Design review of a minibinder against a bacterial conserved domain protein

Target sequence: MRKNNFLLLAVLLLGFSGISQAEEKKAVYDLTSGDAEKIESRLLGGIKHIAEYYKQRGDEFKAVVAISGDSYQYFVEDIANSPFKHDAALLAHQRKLAPLLKELAEDYGVRFDMCGGGMKARKIKPESLYSFVHTDKIKPVYMIDWQNKGYAYMPLH

Starting binder sequence: MFDSFEEFMEEYLKTLKRIVDGIDVDENALEIDRLEKWLAKNYPGEEHGAYMQETFRKLEELLK

Co-folded model of the target and the binder:
Amino acid sequence: MRKNNFLLLAVLLLGFSGISQAEEKKAVYDLTSGDAEKIESRLLGGIKHIAEYYKQRGDEFKAVVAISGDSYQYFVEDIANSPFKHDAALLAHQRKLAPLLKELAEDYGVRFDMCGGGMKARKIKPESLYSFVHTDKIKPVYMIDWQNKGYAYMPLH
Amino acid sequence: MFDSFEEFMEEYLKTLKRIVDGIDVDENALEIDRLEKWLAKNYPGEEHGAYMQETFRKLEELLK
């Protein structure tokens, strides 16, 4: 038996395994929770963990966070010029959340989409939000548009 | 208060249609938040996601 035939078969099998292309994994998070600890750990920590998991497999993870319900206040950067200016607990939460949000937006490419209807109803000025927050649609339209692009639905309430 | 998911979905879709049509947008946006809070309380966990998925599908049909 010739060693070349076995070696060629092994190389072909490894070659097939090595031709796998990087996959794009996609999720849209329907964030309605007002629980700051849940947002910090399950949402932001969770997205970071999932992104690292796929990175180790040679895949890309794309995440979108749709902001509505009881979560709006956590995406205001300039709290002093917002309806939440007297919320001392929110200021304390911001110390923990702001660096995580900026890291996810800047280093992980996470997209943040705030319901424009809910923003206006709460009298939140768009300029008081973190600069990476989009406000040009209502939440259900964001959710339909992302899911129609193959993003997996991830509720957090 | 609703007696079923179907009753919730009908009211949710009506409220969204008002927003899309530009009718009382601020008030109806707050109503969406109230409706979603009701759903989370009455259908927590796995059922919440399935019900919202069906609601988004119905909304897509209405917007076409």

The site spans a target loop carrying G69 and D70, a helix carrying G117, A121 and R122, a helical stretch from K139 to N148, and a strand and loop carrying Y153, P155 and H157. The 64-residue binder presents several charged side chains from helix 2, while helix 3 makes largely nonpolar contacts around the target's P140, I144 and Y153. All structures and binding outcomes here are computed, and none is measured. Each mutant is made from the current lead, initially the starting design, and compared with it.

The first mutant carries G49->I in helix 3, and the predicted result is a loss of binding. Binder G49 only grazes the target's Y153 and P155, and with isoleucine the binder cannot be placed reliably. A branched side chain may be hard to fit in this design, but there are no new contacts to confirm that. The starting design stays.

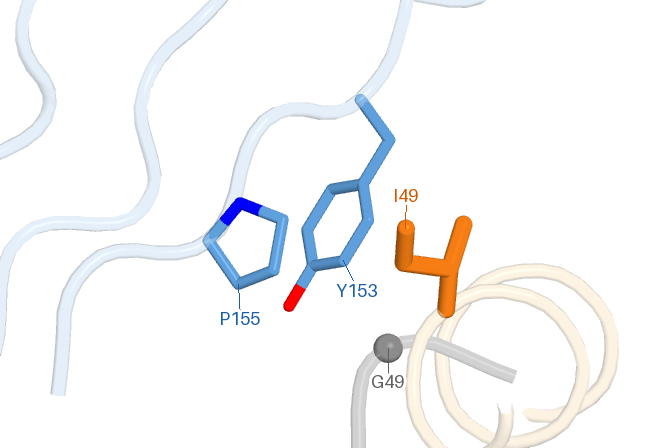
G49->I beside target Y153 and P155, with the old side chain in gray, the new one in orange and target residues in blue. Only one of the repeated predictions is pictured each time, with dashes for its possible hydrogen bonds; some don't hold up in repeat predictions, and the text doesn't count them.

Versus the current lead, the mutant with A29->Q and E60->W is predicted to be a far weaker binder. Binder A29 in helix 2 rests against target G117, while E60 in helix 3 lies against target I144 and hydrogen bonds to N148. No dependable complex emerges. Crowding at the first position or loss of the carboxylate at the second could be responsible, and both substitutions are dropped.

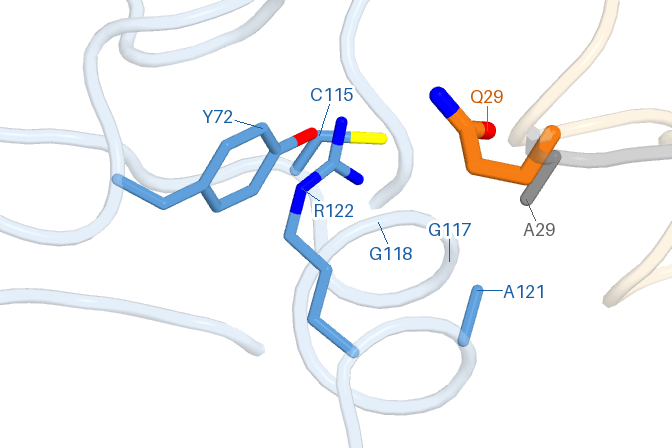
A29->Q with target G117, G118, A121 and R122.

Modeling suggests that D33->E with E36->F greatly loosens binding. In helix 2 of the current lead, D33 hydrogen bonds to the backbone of target G69 and forms a salt bridge with R122, and E36 pairs with target K139. The mutant's position on the target is uncertain. Phenylalanine cannot keep the lysine salt bridge, which is a plausible cause, although the pair does not separate the two effects. Neither is kept.

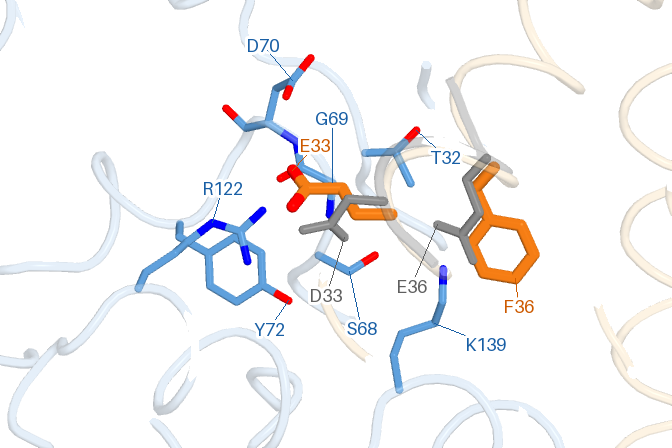
D33->E and E36->F laid onto the earlier design's pose, near target G69, Y72, R122 and K139.

Following G49->L and L63->M, the modeled complex is less stable. Both original helix 3 residues make only marginal contact, G49 with target Y153 and P155 and L63 with target V141. The mutant has no well-defined binding mode, so contacts do not explain the loss, and the current lead stands.

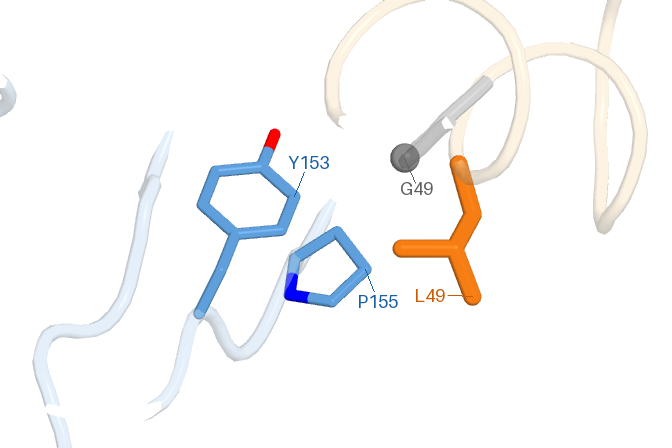
G49->L beside target Y153 and P155.

P44->K, in a binder loop, weakens predicted affinity. The proline just brushes target H157, and the lysine mutant gives no trustworthy arrangement of the two chains. Proline restricts the backbone, so its value may lie in shaping the turn into helix 3. It is retained.

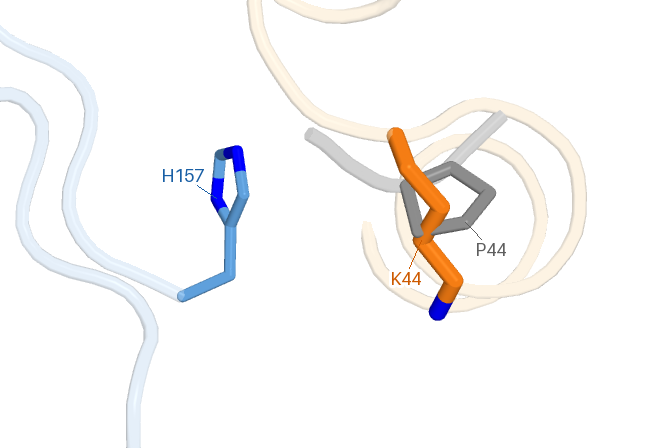
P44->K beside target H157.

The calculations indicate that D33->E with L59->A strongly favors complex formation. Binder E33 keeps the aspartate's contact with target G69 and its salt bridge with R122, and now also touches and hydrogen bonds to Y72. In helix 3, L59 lies against target P140 and I144, whereas alanine scarcely reaches I144. Binder D26 also gains contact with target K120. Glutamate's extra methylene plausibly supplies the reach to the tyrosine, but the smaller residue at 59 could also help the binder settle. This mutant becomes the current lead.

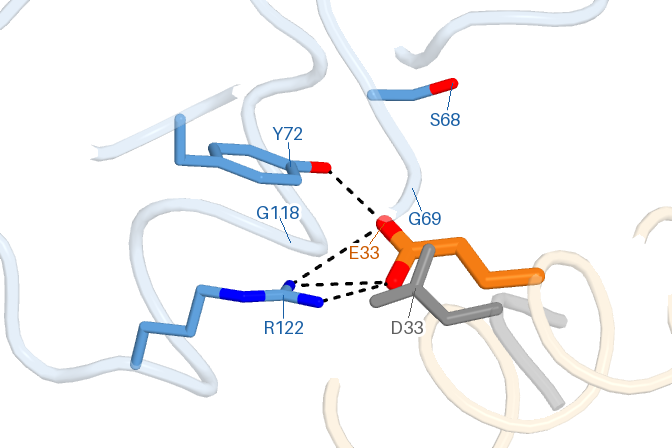
D33->E with target G69, Y72 and R122.

For L30->K with E36->H, the computed result is a large loss of binding. Binder L30 covers target A121, and E36 pairs with target K139, although it also lies near the like charge of target D30. The mutant cannot be positioned with confidence. It puts a charge at a nonpolar contact and removes an acidic partner for the target's lysine, either of which may be costly. Both substitutions are discarded.

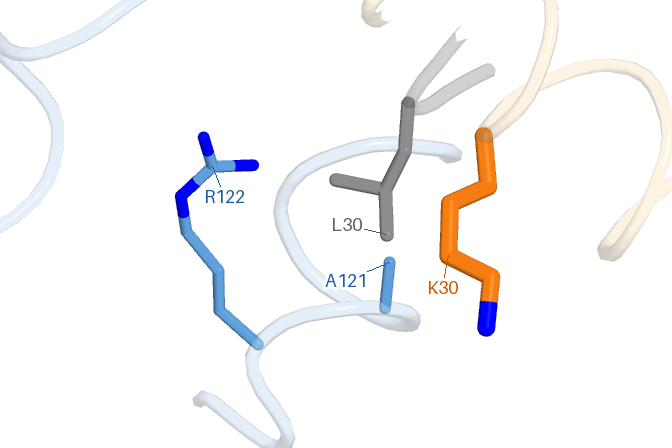
L30->K beside target A121 and R122.

G49->I, now made alongside E33 and A59, is predicted to give a stronger binder than the current lead. Where glycine hardly meets target Y153, isoleucine sits against P155, a suitable nonpolar partner. The same substitution is unfavorable in the starting design, so its effect depends on the background, perhaps because the intervening changes alter how helix 3 sits. I49 is carried forward.

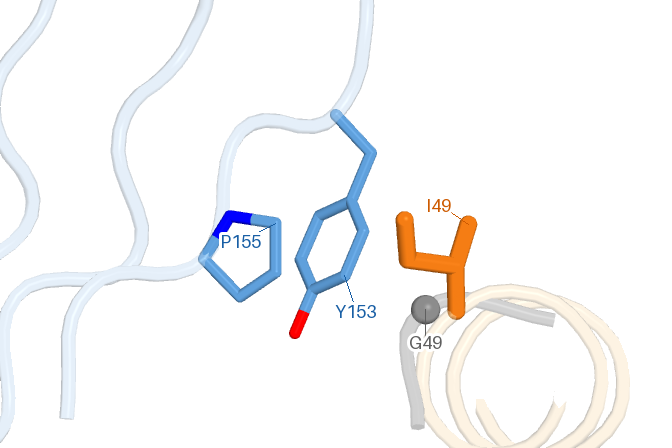
G49->I with target Y153 and P155.

The modeled complex suggests that Y12->L, in helix 1, loosens binding considerably. The tyrosine's faint contact with target P140 gives way to no consistent contact. Elsewhere, binder H48 gains a hydrogen bond to target H157, F56 gains contact with target Q147, and Q53 loses contact with target Y153. These shifts do not readily explain so large a loss. The tyrosine may support the binder's own fold, and it stays.

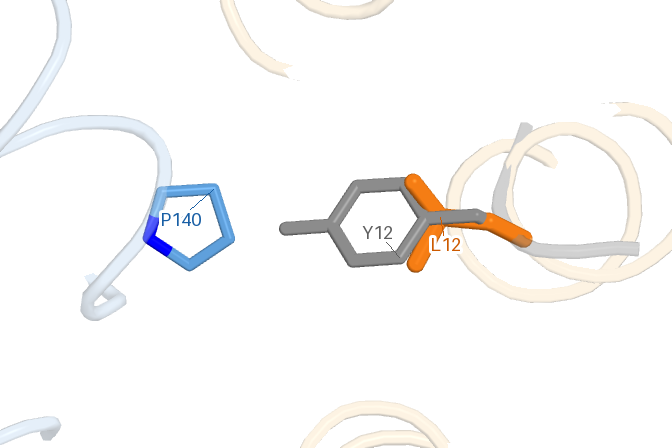
Y12->L beside target P140.

Following F56->D and E60->D, the complex is expected to be much less stable. Binder F56 in helix 3 lies against target M143 and Y153, and aspartate trades that packing for a hydrogen bond to Q147. Binder D60 preserves the glutamate's contacts with target I144 and N148. A charge beside a nonpolar patch is a likely penalty, though the shorter side chain at 60 may contribute. The current lead is unchanged.

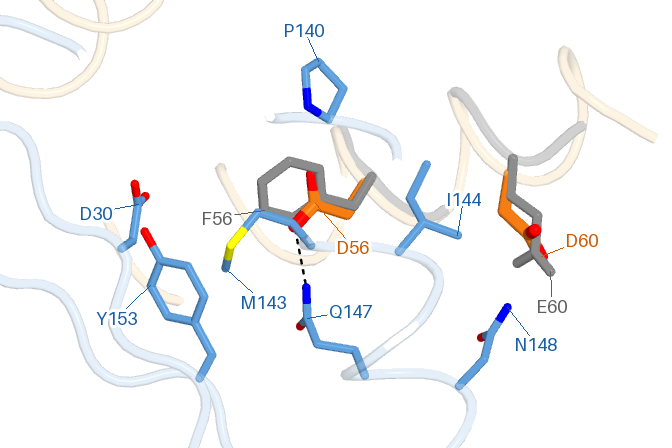
F56->D and E60->D with target M143, I144, Q147, N148 and Y153.

E33->K with E60->Q sharply weakens predicted affinity. Binder E33 engages target G69, Y72 and R122, and E60 engages target I144 and N148, but the mutant yields no reliable complex for comparison. Lysine would face the target's arginine with a like charge, which seems more disruptive than exchanging an acid for its amide at 60. Neither substitution is tested alone, and neither is kept.

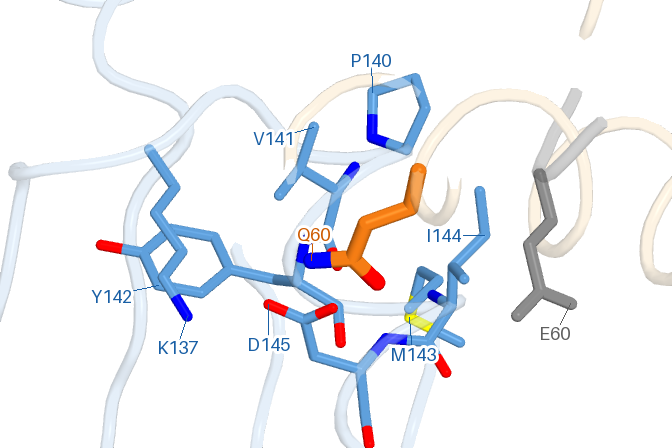
E60->Q laid onto the earlier design's pose, near target P140, V141, M143 and I144.

By calculation, A29->H with H48->Y favors complex formation. Binder H29 keeps the alanine's contact with target G117 and extends to I138. In helix 3, Y48 lies against target P155 and H157, as the histidine does. Binder F56 picks up target P140, while binder L16, I19 and D26 lose their contacts with target P140, I138 and K120, respectively. The added reach at 29 or the larger ring at 48 could account for the gain, and both pass into the current lead.

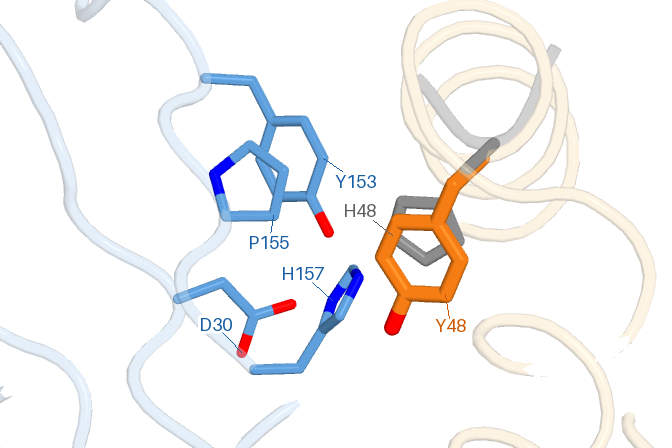
H48->Y with target D30, Y153, P155 and H157.

With L16->Y and Q53->M, the predicted result is a large drop in binding. In helix 1, tyrosine turns the leucine's glancing contacts with target I138 and P140 into fuller packing. In helix 3, methionine meets target Y153 just as glutamine does. The contacts leave the drop unexplained, a reminder that more packing need not mean a better design. Both substitutions are set aside.

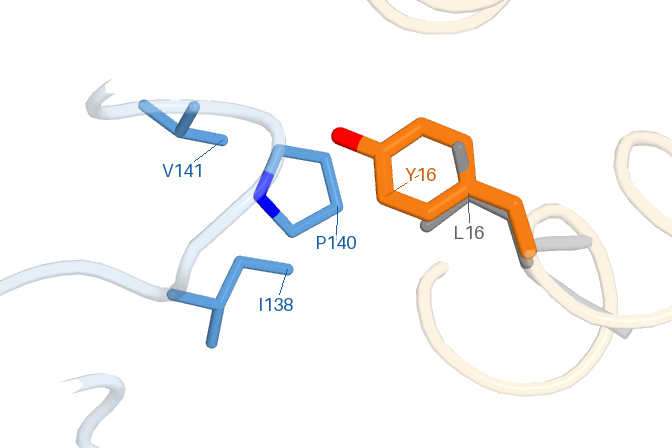
L16->Y beside target I138, P140 and V141.

Versus the current lead, the Y48->F mutant is expected to bind about equally well. Phenylalanine keeps the contacts with target P155 and H157 and adds Y153. Binder Q53 gains a hydrogen bond to target Q147, while E33 loses its bond to the backbone of target G69. The hydroxyl at 48 appears dispensable, but with no clear gain the tyrosine remains.

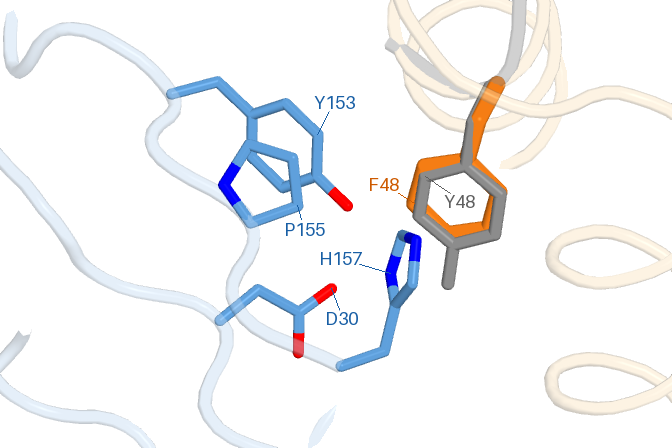
Y48->F with target D30, Y153, P155 and H157.

The modeled complex suggests that E33->Y loosens binding. Tyrosine lies against target T32, G69 and D70 and hydrogen bonds to D70, giving up the glutamate's bonds to Y72, R122 and the G69 backbone. Binder L30 also loses target A121, and binder K37 loses its salt bridge with target D70. The ring's new contacts apparently do not repay the lost polar network, so E33 stays.

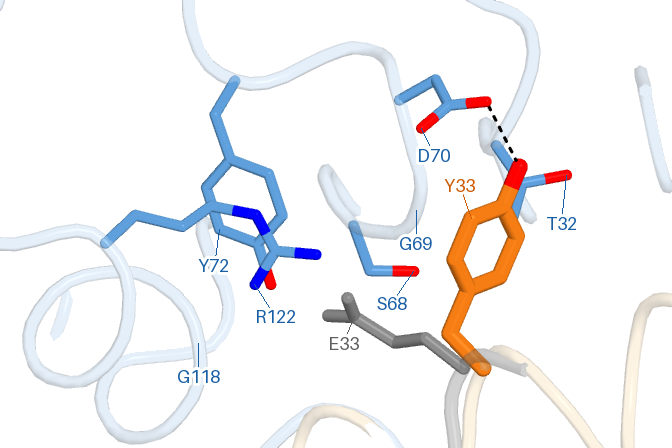
E33->Y with target T32, G69, D70, Y72 and R122.

Following F56->N, the computed complex is about as stable as before. The ring's packing against target P140, M143 and Y153 gives way to light contact with M143, I144 and Q147, and binder Q53 gains a hydrogen bond to target Q147, which may compensate. This suggests that the earlier loss with D56 and D60 owes more to charge, to position 60 or to the different background than to removal of the ring. The current lead keeps F56.

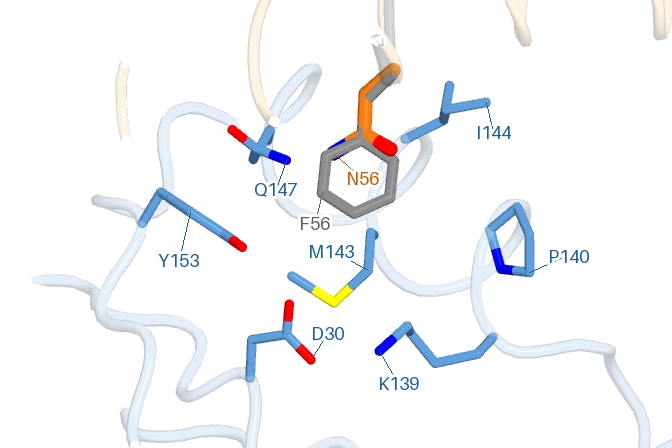
F56->N with target P140, M143, I144, Q147 and Y153.

The best design of the series carries A29->H, D33->E, H48->Y, G49->I and L59->A. It is predicted to bind far better than the starting design, and its interface is modeled with confidence.

Final binder sequence: MFDSFEEFMEEYLKTLKRIVDGIDVDENHLEIERLEKWLAKNYPGEEYIAYMQETFRKAEELLK

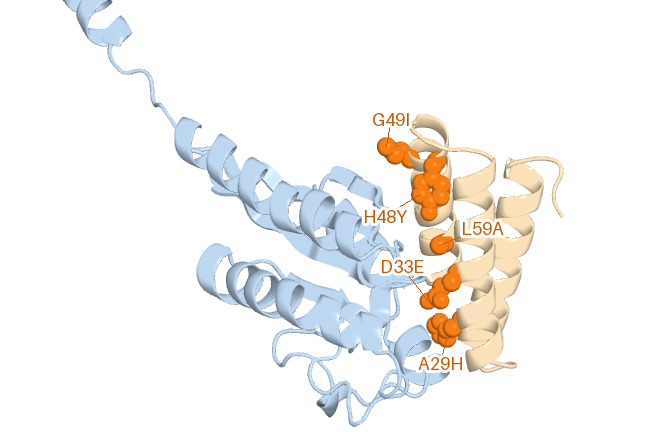
The final complex, with the target in pale blue, the binder in pale orange and side chains that differ from the start as orange spheres.

On binder helix 2, the predictions favor glutamate at 33, reaching target G69, Y72 and R122, in combination with alanine at 59 on helix 3. Binder E36 and K37 supply complementary charges for target K139 and D70, D26 and L30 cover target A121, and H29 spans target G117 and I138. On helix 3, they favor tyrosine or phenylalanine at 48 against target P155 and H157, and isoleucine at 49 against target Y153 and P155, the latter only with E33 and A59 in place. Binder M52 and Q53 cover target Y153, E60 meets target I144 and N148, and position 56 accepts phenylalanine or neutral asparagine.

The predictions argue against tyrosine at binder position 33, leucine at 12 and lysine at 44, even though the original residues at 12 and 44 hardly reach the target. On the weaker evidence of paired substitutions, they also discourage lysine at 30 or 33, aspartate at 56, Y16 together with M53, and replacing the glutamate at 36 or 60.